Designing an antibody Fv against a Vagococcus DUF2922 protein

The site on this DUF2922 domain-containing protein from Vagococcus posed a mixed chemical problem. Its oily side chains lay among glutamates and glutamines, so a binder had to bury hydrophobic surface without stripping water from polar groups and leaving them unpaired. All structures and outcomes here were computed, not measured.

Target sequence: MKLLKMYFFNEDGQPTSIIPRIEHKNLTAEQVRLFMEQLIELELFYHKGQQKFATIDKAKYVDTKVTHLF

Starting Fv: VH: EVQLQQSGPELVKPGASVKISCKASGYTETYGYINWVKQSHGKSLEWIGDINTRSGKPSYNQKFKARATLTVDKSSSTAYMELRSLTSEDSAVYYCVKLLIDVWTFEIEYVWGTGTTVTVSS VL: DIVMTQSPASLAVSLGQRATISCRASKSDGSKSPPATHWYQQKPGQPPKLLIYLLSILQSGVPVRFSGSGSGTDFTLNIHPVEEEDVATYYCQHTRYKSWTFGSGTKLEIK

Predicted complex (target, then binder):
Amino acid sequence: MKLLKMYFFNEDGQPTSIIPRIEHKNLTAEQVRLFMEQLIELELFYHKGQQKFATIDKAKYVDTKVTHLF
Amino acid sequence: EVQLQQSGPELVKPGASVKISCKASGYTETYGYINWVKQSHGKSLEWIGDINTRSGKPSYNQKFKARATLTVDKSSSTAYMELRSLTSEDSAVYYCVKLLIDVWTFEIEYVWGTGTTVTVSS
Amino acid sequence: DIVMTQSPASLAVSLGQRATISCRASKSDGSKSPPATHWYQQKPGQPPKLLIYLLSILQSGVPVRFSGSGSGTDFTLNIHPVEEEDVATYYCQHTRYKSWTFGSGTKLEIK
Repeated sequence: MKLLKMYFFNEDGQPTSIIPRIEHKNLTAEQVRLFMEQLIELELFYHKGQQKFATIDKAKYVDTKVTHLF
Repeated sequence: EVQLQQSGPELVKPGASVKISCKASGYTETYGYINWVKQSHGKSLEWIGDINTRSGKPSYNQKFKARATLTVDKSSSTAYMELRSLTSEDSAVYYCVKLLIDVWTFEIEYVWGTGTTVTVSS
Repeated sequence: DIVMTQSPASLAVSLGQRATISCRASKSDGSKSPPATHWYQQKPGQPPKLLIYLLSILQSGVPVRFSGSGSGTDFTLNIHPVEEEDVATYYCQHTRYKSWTFGSGTKLEIK
């Protein structure tokens, strides 16, 4: 299962993340960065009066395979 | 579904002011930004500014900053744009626009209001 | 300020042919990342409708005959094959932080 993971820092510099469920999309690094920048600009999510997604850290695809042994 | 309903057309004289309303409906209208866009003669699109609906803090395109005032009434989910000292060049259709983002589906949507025609006549 | 140059201003295309609309930013403004580029369709008496966001991602419900591409300062909208319902004006949009800049529009006609 291939998952896009987007990582941010909140206003206090603590790590935060978003893991969307995206199927049928082959996103480029540029498209992912632009989406993350738009999310920051919208200032939609707060925790204890501080922005949850304040700066961009990184993004990656993680592909996980499960092999059942029994 | 998010919808933006705007107030009706305005016919005003030069030097007057106009105040346009934009009422949001739908689950997501509580947070984010409402943007305002001017469309002159059915062609040119110009960004006027935006307002954070949570904080009420506006920001403006420098061209409009001296004459425009953006406000929001959270209790009615209504945003307002007031434009003062009108001239014939202000005759246009004015839109409110809300950018929606869905982090689960990686989707962006721009919801445009119904539009408000302002005619400034001598 | 970034100026968006959109061309052509009008375009007449036979049914089933390809329409190509270009949008060029005057400069990148020195930012580390390029601004987001979107494409809109506007039919008479209606507000603009988003077709393509973030360079090439097709909005839900938009036919696959619409496509977007580009990099740097040069961006393109393609419509192939052109159908009667595509008669409209098309706009590109650049967004950066909280500032929006629109192209001047391209009127598409069938002929």

Numbering runs sequentially along each chain. Binder residues are marked VH or VL; unmarked residues belong to the target.

1. The starting Fv, as the first working design, received VH Leu99→Phe, VL Leu55→Lys and VL Ser56→Ile. Respectively, the old residues had touched target Leu42, lain against Glu30 and Leu34, and hydrogen-bonded to Gln31. The replacements yielded a far looser predicted binder. No reliable pose emerged, so contacts could not explain the loss.

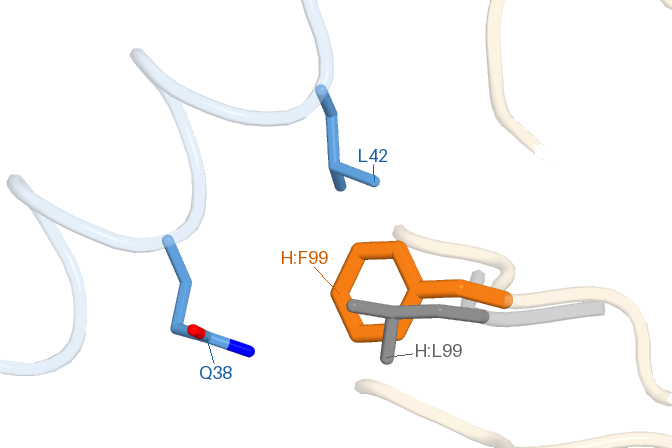
VH Leu99→Phe overlaid on the earlier pose near target Gln38 and Leu42, with the old side chain gray, the new orange and the target's residues blue. The close-ups each come from a single predicted structure, whose polar contacts are dashed; the discussion ignores those that don't recur across predictions.

2. This variant combined VH Asp102→Leu, VH Phe106→Met and VH Tyr110→Trp. The phenylalanine had sat in a pocket of target Leu4, Met6, Ile22, Leu27, Val32 and Phe35; the other two only grazed the target. Modelled binding moved sharply downward from the working design. The complex could not be placed confidently, leaving poorer pocket filling as just one possibility.

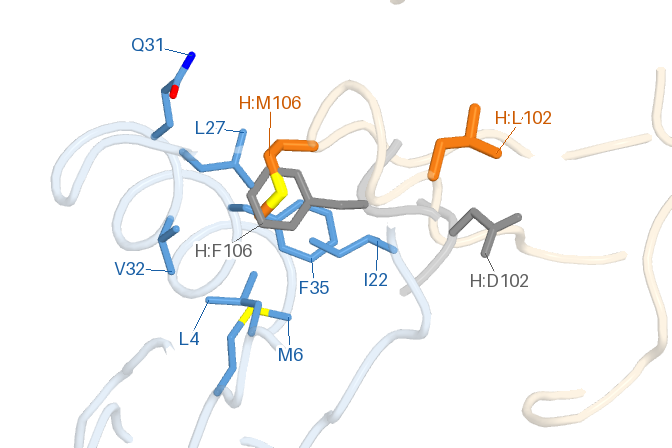
VH Phe106→Met and VH Asp102→Leu with target Leu4, Met6, Ile22 and Phe35.

3. Next came VL Leu55→Ile, VL Ser56→Arg and VL Tyr97→Trp. The leucine had touched target Glu30 and Leu34, the serine had bonded to Gln31, and the tyrosine's backbone to Glu41. The variant performed far worse than the working design in prediction. Without a trustworthy pose, the cause remained open.

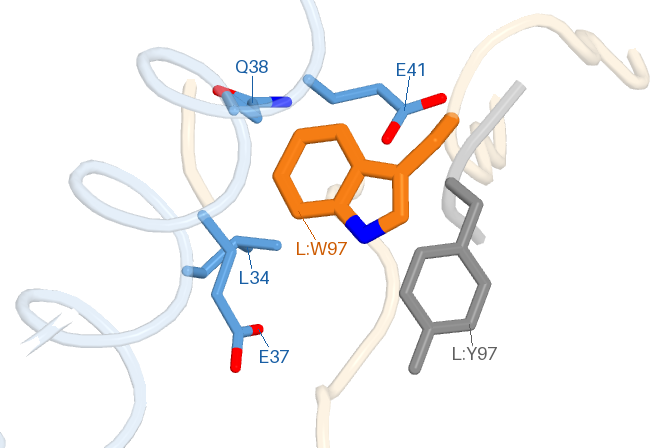
VL Tyr97→Trp near target Leu34, Glu37, Gln38 and Glu41.

4. VH Asn52→Lys and VL Pro34→Ala replaced an asparagine that skimmed target Glu43 and a proline resting on Glu30. Predicted binding was enhanced, and this became the working design. The lysine formed a salt bridge with Glu43, the alanine largely withdrew from Glu30, and VH Tyr33 gained a hydrogen bond to Glu41. Charge pairing plausibly helped, although neither replacement was tested alone.

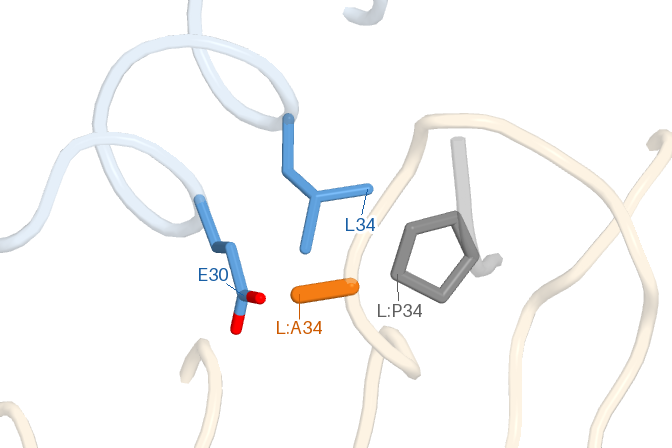
VL Pro34→Ala beside target Glu30 and Leu34.

5. VH Tyr31→Arg, VH Phe106→Trp and VH Ile108→Lys altered residues lying, respectively, against target Leu44 and Tyr46, in the pocket, and on Phe35. The variant was predicted to associate far less readily than the working design. No dependable pose resulted; crowding the pocket or putting charge against oily surface may have contributed.

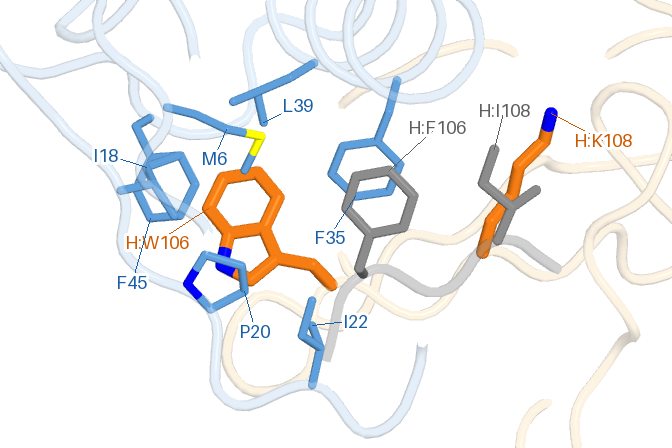
VH Phe106→Trp and VH Ile108→Lys overlaid on the earlier pose near target Met6, Ile22 and Phe35.

6. VH Tyr33→Arg accompanied VH Phe106→Met and VL Ser33→Phe. The tyrosine had bonded to target Glu41 and covered Leu42, the phenylalanine had filled the pocket, and the serine had no steady partner. Against the working design, the variant lost on predicted affinity. Arginine paired with Glu43 and the new phenylalanine met Arg33, but methionine exchanged Val32 for Pro20, and salt bridges from VH Arg54 and VL Lys98 disappeared. The new contacts apparently did not repay those surrendered.

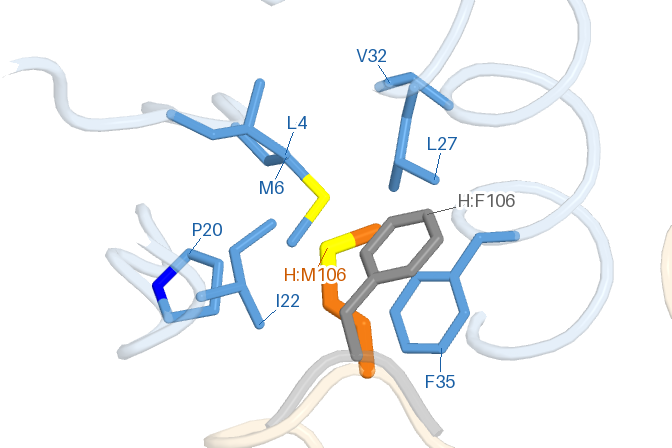
VH Phe106→Met among target Leu4, Met6, Pro20, Val32 and Phe35.

7. This variant carried VH Tyr31→Gly, VH Trp104→Gln and VL Ile57→Leu. The tyrosine had touched target Leu44 and Tyr46, and the isoleucine Leu27 and Gln31; the tryptophan had leaned on Ile18 while bonding backbone to backbone with Arg21. The replacements yielded a tighter predicted binder and were all kept. Glutamine retained the backbone bond, leucine kept the same partners, and glycine merely brushed Leu44. Both aromatic side chains seemed dispensable, though the contacts did not clearly explain the gain.

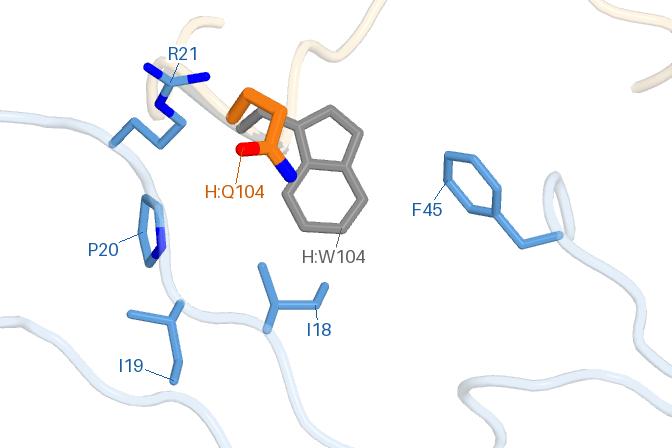
VH Trp104→Gln near target Ile18, Pro20 and Arg21.

8. VH Asp102→Trp, VL Ala36→Tyr and VL Ser56→Tyr enlarged residues that had, respectively, grazed target Phe35, touched Leu34 and hydrogen-bonded to Gln31. Computed binding moved steeply downward. Tryptophan added no real contact, VL Tyr36 left Leu34, and VL Tyr56 lay against Gln31 without the bond. Small side chains probably suited these VL positions better.

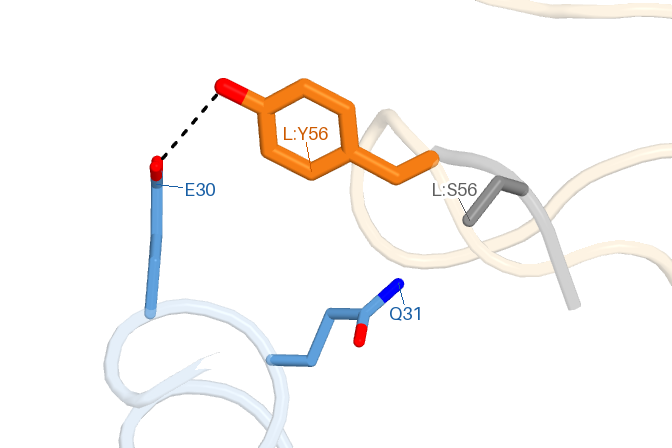
VL Ser56→Tyr beside target Glu30 and Gln31.

9. VH Leu99→Met and VH Tyr110→Pro came with the reversion VL Leu57→Ile. The VH leucine had touched target Gln38 and Leu42, the VL leucine Leu27 and Gln31, and the tyrosine nothing consistently. The variant performed better in prediction and became the working design. Methionine kept Leu42, isoleucine kept both partners, and proline made no steady contact. Elsewhere, VH Gly32 bonded backbone to backbone with Glu43, and VH Tyr33 also hydrogen-bonded to that residue. The benefit may therefore have been indirect, through a resettling of the loops.

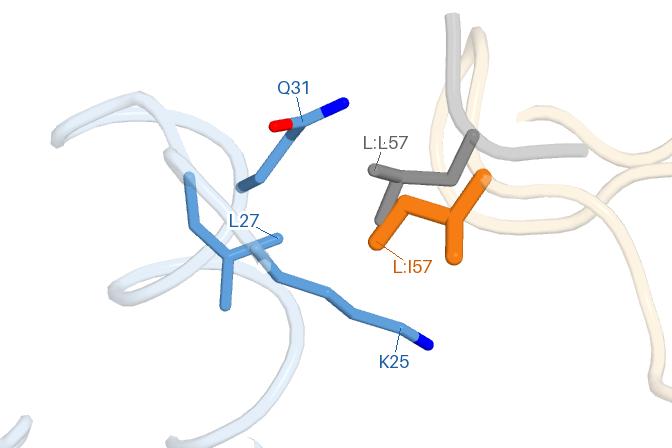
VL Leu57→Ile near target Lys25, Leu27 and Gln31.

10. VH Tyr33→Val and VH Val103→Glu changed a tyrosine engaging target Leu42 and Glu43 and a valine nestled against Ile18 and Leu39. Predicted binding was diminished. The new valine held only Leu42, the glutamate moved to Phe45, and the pose shifted, drawing VH Ile101 off Phe35 and Gln38. Both the lost hydroxyl and the cost of burying a carboxylate were plausible causes.

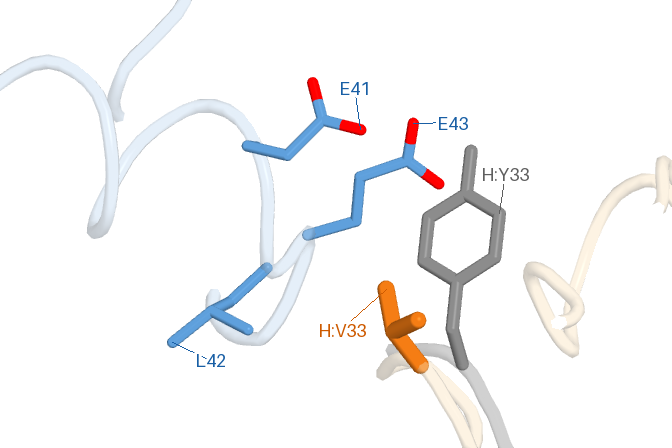
VH Tyr33→Val with target Glu41, Leu42 and Glu43.

11. VH Arg54→Val was paired with VL Leu54→His. The arginine had lain on target Tyr46; the leucine had covered Leu34 and Phe35, its backbone bonded to Gln31. The variant was expected to associate much less readily than the working design. Valine kept Tyr46, while histidine added Gln38 but lost the Gln31 bond, and neighbouring contacts fell away. A polar ring may have fitted this hydrophobic helix face poorly.

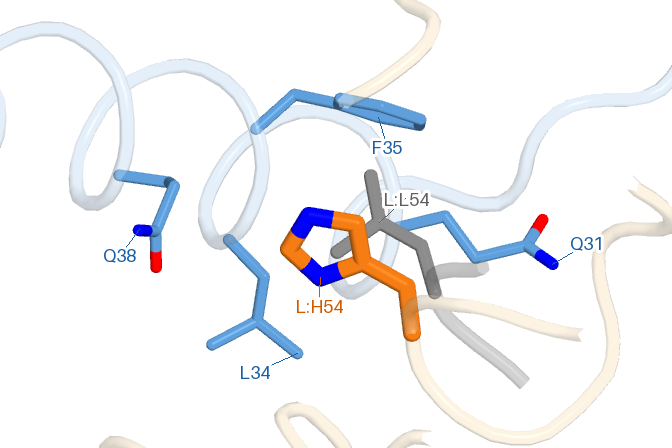
VL Leu54→His against target Gln31, Leu34, Phe35 and Gln38.

12. VH Gly31→Asn, VH Glu107→Ala and VL Pro35→Val replaced residues that lightly touched, respectively, the target loop around Leu44, Phe35 and Leu34. The variant roughly tied with the working design on predicted affinity and was not kept. Asparagine hydrogen-bonded to the Leu44 backbone and contacted Tyr46, while the others stayed peripheral. The new bond perhaps only compensated for those lost to water.

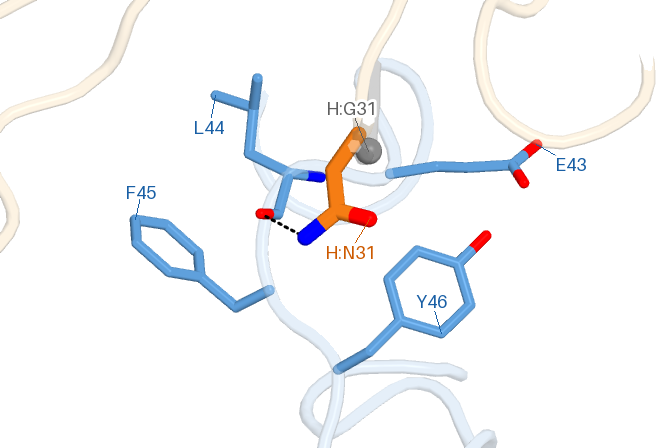
VH Gly31→Asn near target Glu43, Leu44, Phe45 and Tyr46.

13. This variant combined VH Tyr33→Leu, VH Leu100→Tyr and VL Leu55→Glu. The tyrosine had engaged target Leu42 and Glu43, while the leucines skimmed Leu44 and Glu30, respectively. The replacements yielded a much looser modelled binder. VH Leu33 lost Glu43, VH Tyr100 gained nothing, and VL Glu55 had no stable contact. The missing hydrogen bond and repulsion from Glu30 could both have mattered.

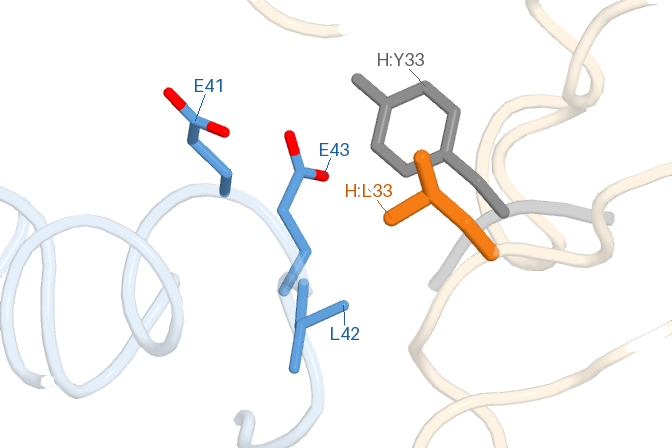
VH Tyr33→Leu with target Glu41, Leu42 and Glu43.

14. VH Gly32→Asp came with VL Leu55→Tyr and VL Ile57→Phe. The glycine had bonded to the target Glu43 backbone, the leucine had grazed Glu30, and the isoleucine had touched Leu27 and Gln31. Predicted binding moved far downward. Tyrosine reached Leu34 and phenylalanine kept the old partners, but the backbone bond to Glu43 vanished, as did that from VL Leu54 to Gln31. Glycine may have allowed an approach that aspartate, larger and charged like Glu43, could not.

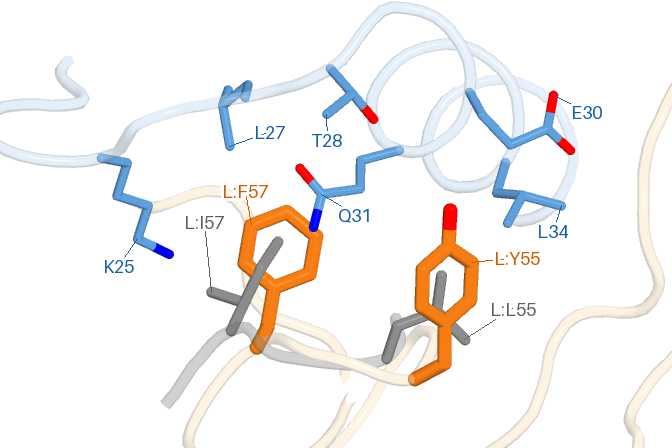
VL Ile57→Phe and VL Leu55→Tyr near target Leu27, Glu30, Gln31 and Leu34.

15. VH Arg54→Lys, VH Leu100→Gly and VH Ile108→Arg changed residues that had, respectively, rested on target Tyr46, brushed Leu44, and covered Phe35 and Gln38. In prediction, the variant performed far worse than the working design. Lysine kept Tyr46, while the new arginine bonded to Gln38 but left Phe35. The pose shifted, costing VH Met99 and VH Ile101 contacts. Charge beside Phe35, or a loop loosened by glycine, may have unseated the hydrophobic centre.

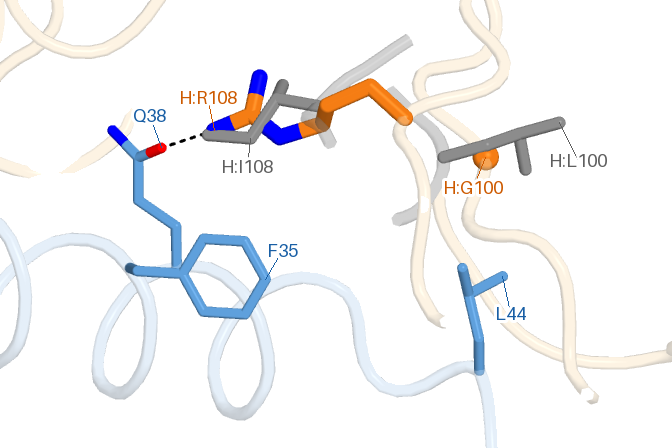
VH Ile108→Arg and VH Leu100→Gly with target Phe35, Gln38 and Leu44.

16. VH Lys52→Arg, VH Gln104→Thr and VL Tyr97→Leu replaced the salt-bridge partner of target Glu43, the backbone partner of Arg21, and a tyrosine skimming Glu41. Predicted binding was roughly preserved, and the working design stayed unchanged. Arginine kept the bridge and added a hydrogen bond to Tyr46, threonine kept the backbone bond, and leucine remained marginal. Retaining these interactions seemed to matter more than the exact residues making them.

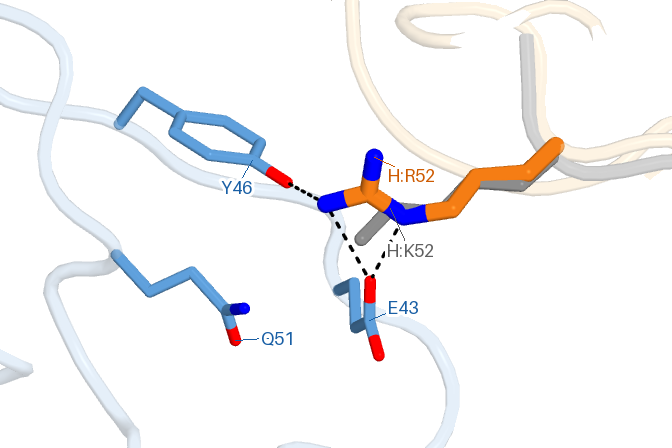
VH Lys52→Arg near target Glu43, Tyr46 and Gln51.

The best design was variant 9, predicted to bind far better than the start. It carried VH Tyr31→Gly, VH Asn52→Lys, VH Leu99→Met, VH Trp104→Gln, VH Tyr110→Pro and VL Pro34→Ala.

Final Fv: VH: EVQLQQSGPELVKPGASVKISCKASGYTETGGYINWVKQSHGKSLEWIGDIKTRSGKPSYNQKFKARATLTVDKSSSTAYMELRSLTSEDSAVYYCVKMLIDVQTFEIEPVWGTGTTVTVSS VL: DIVMTQSPASLAVSLGQRATISCRASKSDGSKSAPATHWYQQKPGQPPKLLIYLLSILQSGVPVRFSGSGSGTDFTLNIHPVEEEDVATYYCQHTRYKSWTFGSGTKLEIK

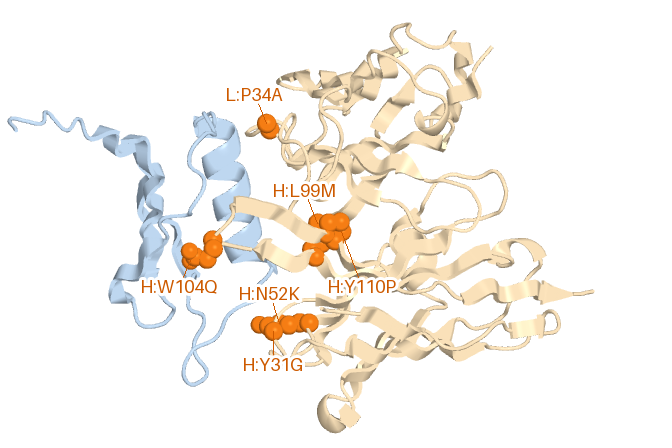
The final complex, with the target pale blue, the binder pale orange and side chains differing from the start as orange spheres.

Because replacements always came in groups, preferences at single positions remained inferences. The predictions favored a hydrophobic centre: VH Phe106 in the target pocket, with aliphatic side chains at VH 99, 101, 103 and 108 and VL 54 covering the surface around Phe35, Leu39 and Leu42. Around target Glu43, they favored a positive charge at VH 52, tyrosine at VH 33 and glycine at VH 32. Near Gln31, they favored a small hydrogen-bonding residue at VL 56 and an aliphatic one at VL 57. VH 104, which bonded through its backbone, tolerated different side chains. The changes they disfavored were charge in the oily centre, bulk at VL 36 and VL 56, and extra contacts gained at the expense of hydrogen bonds to target Gln31 and Glu43.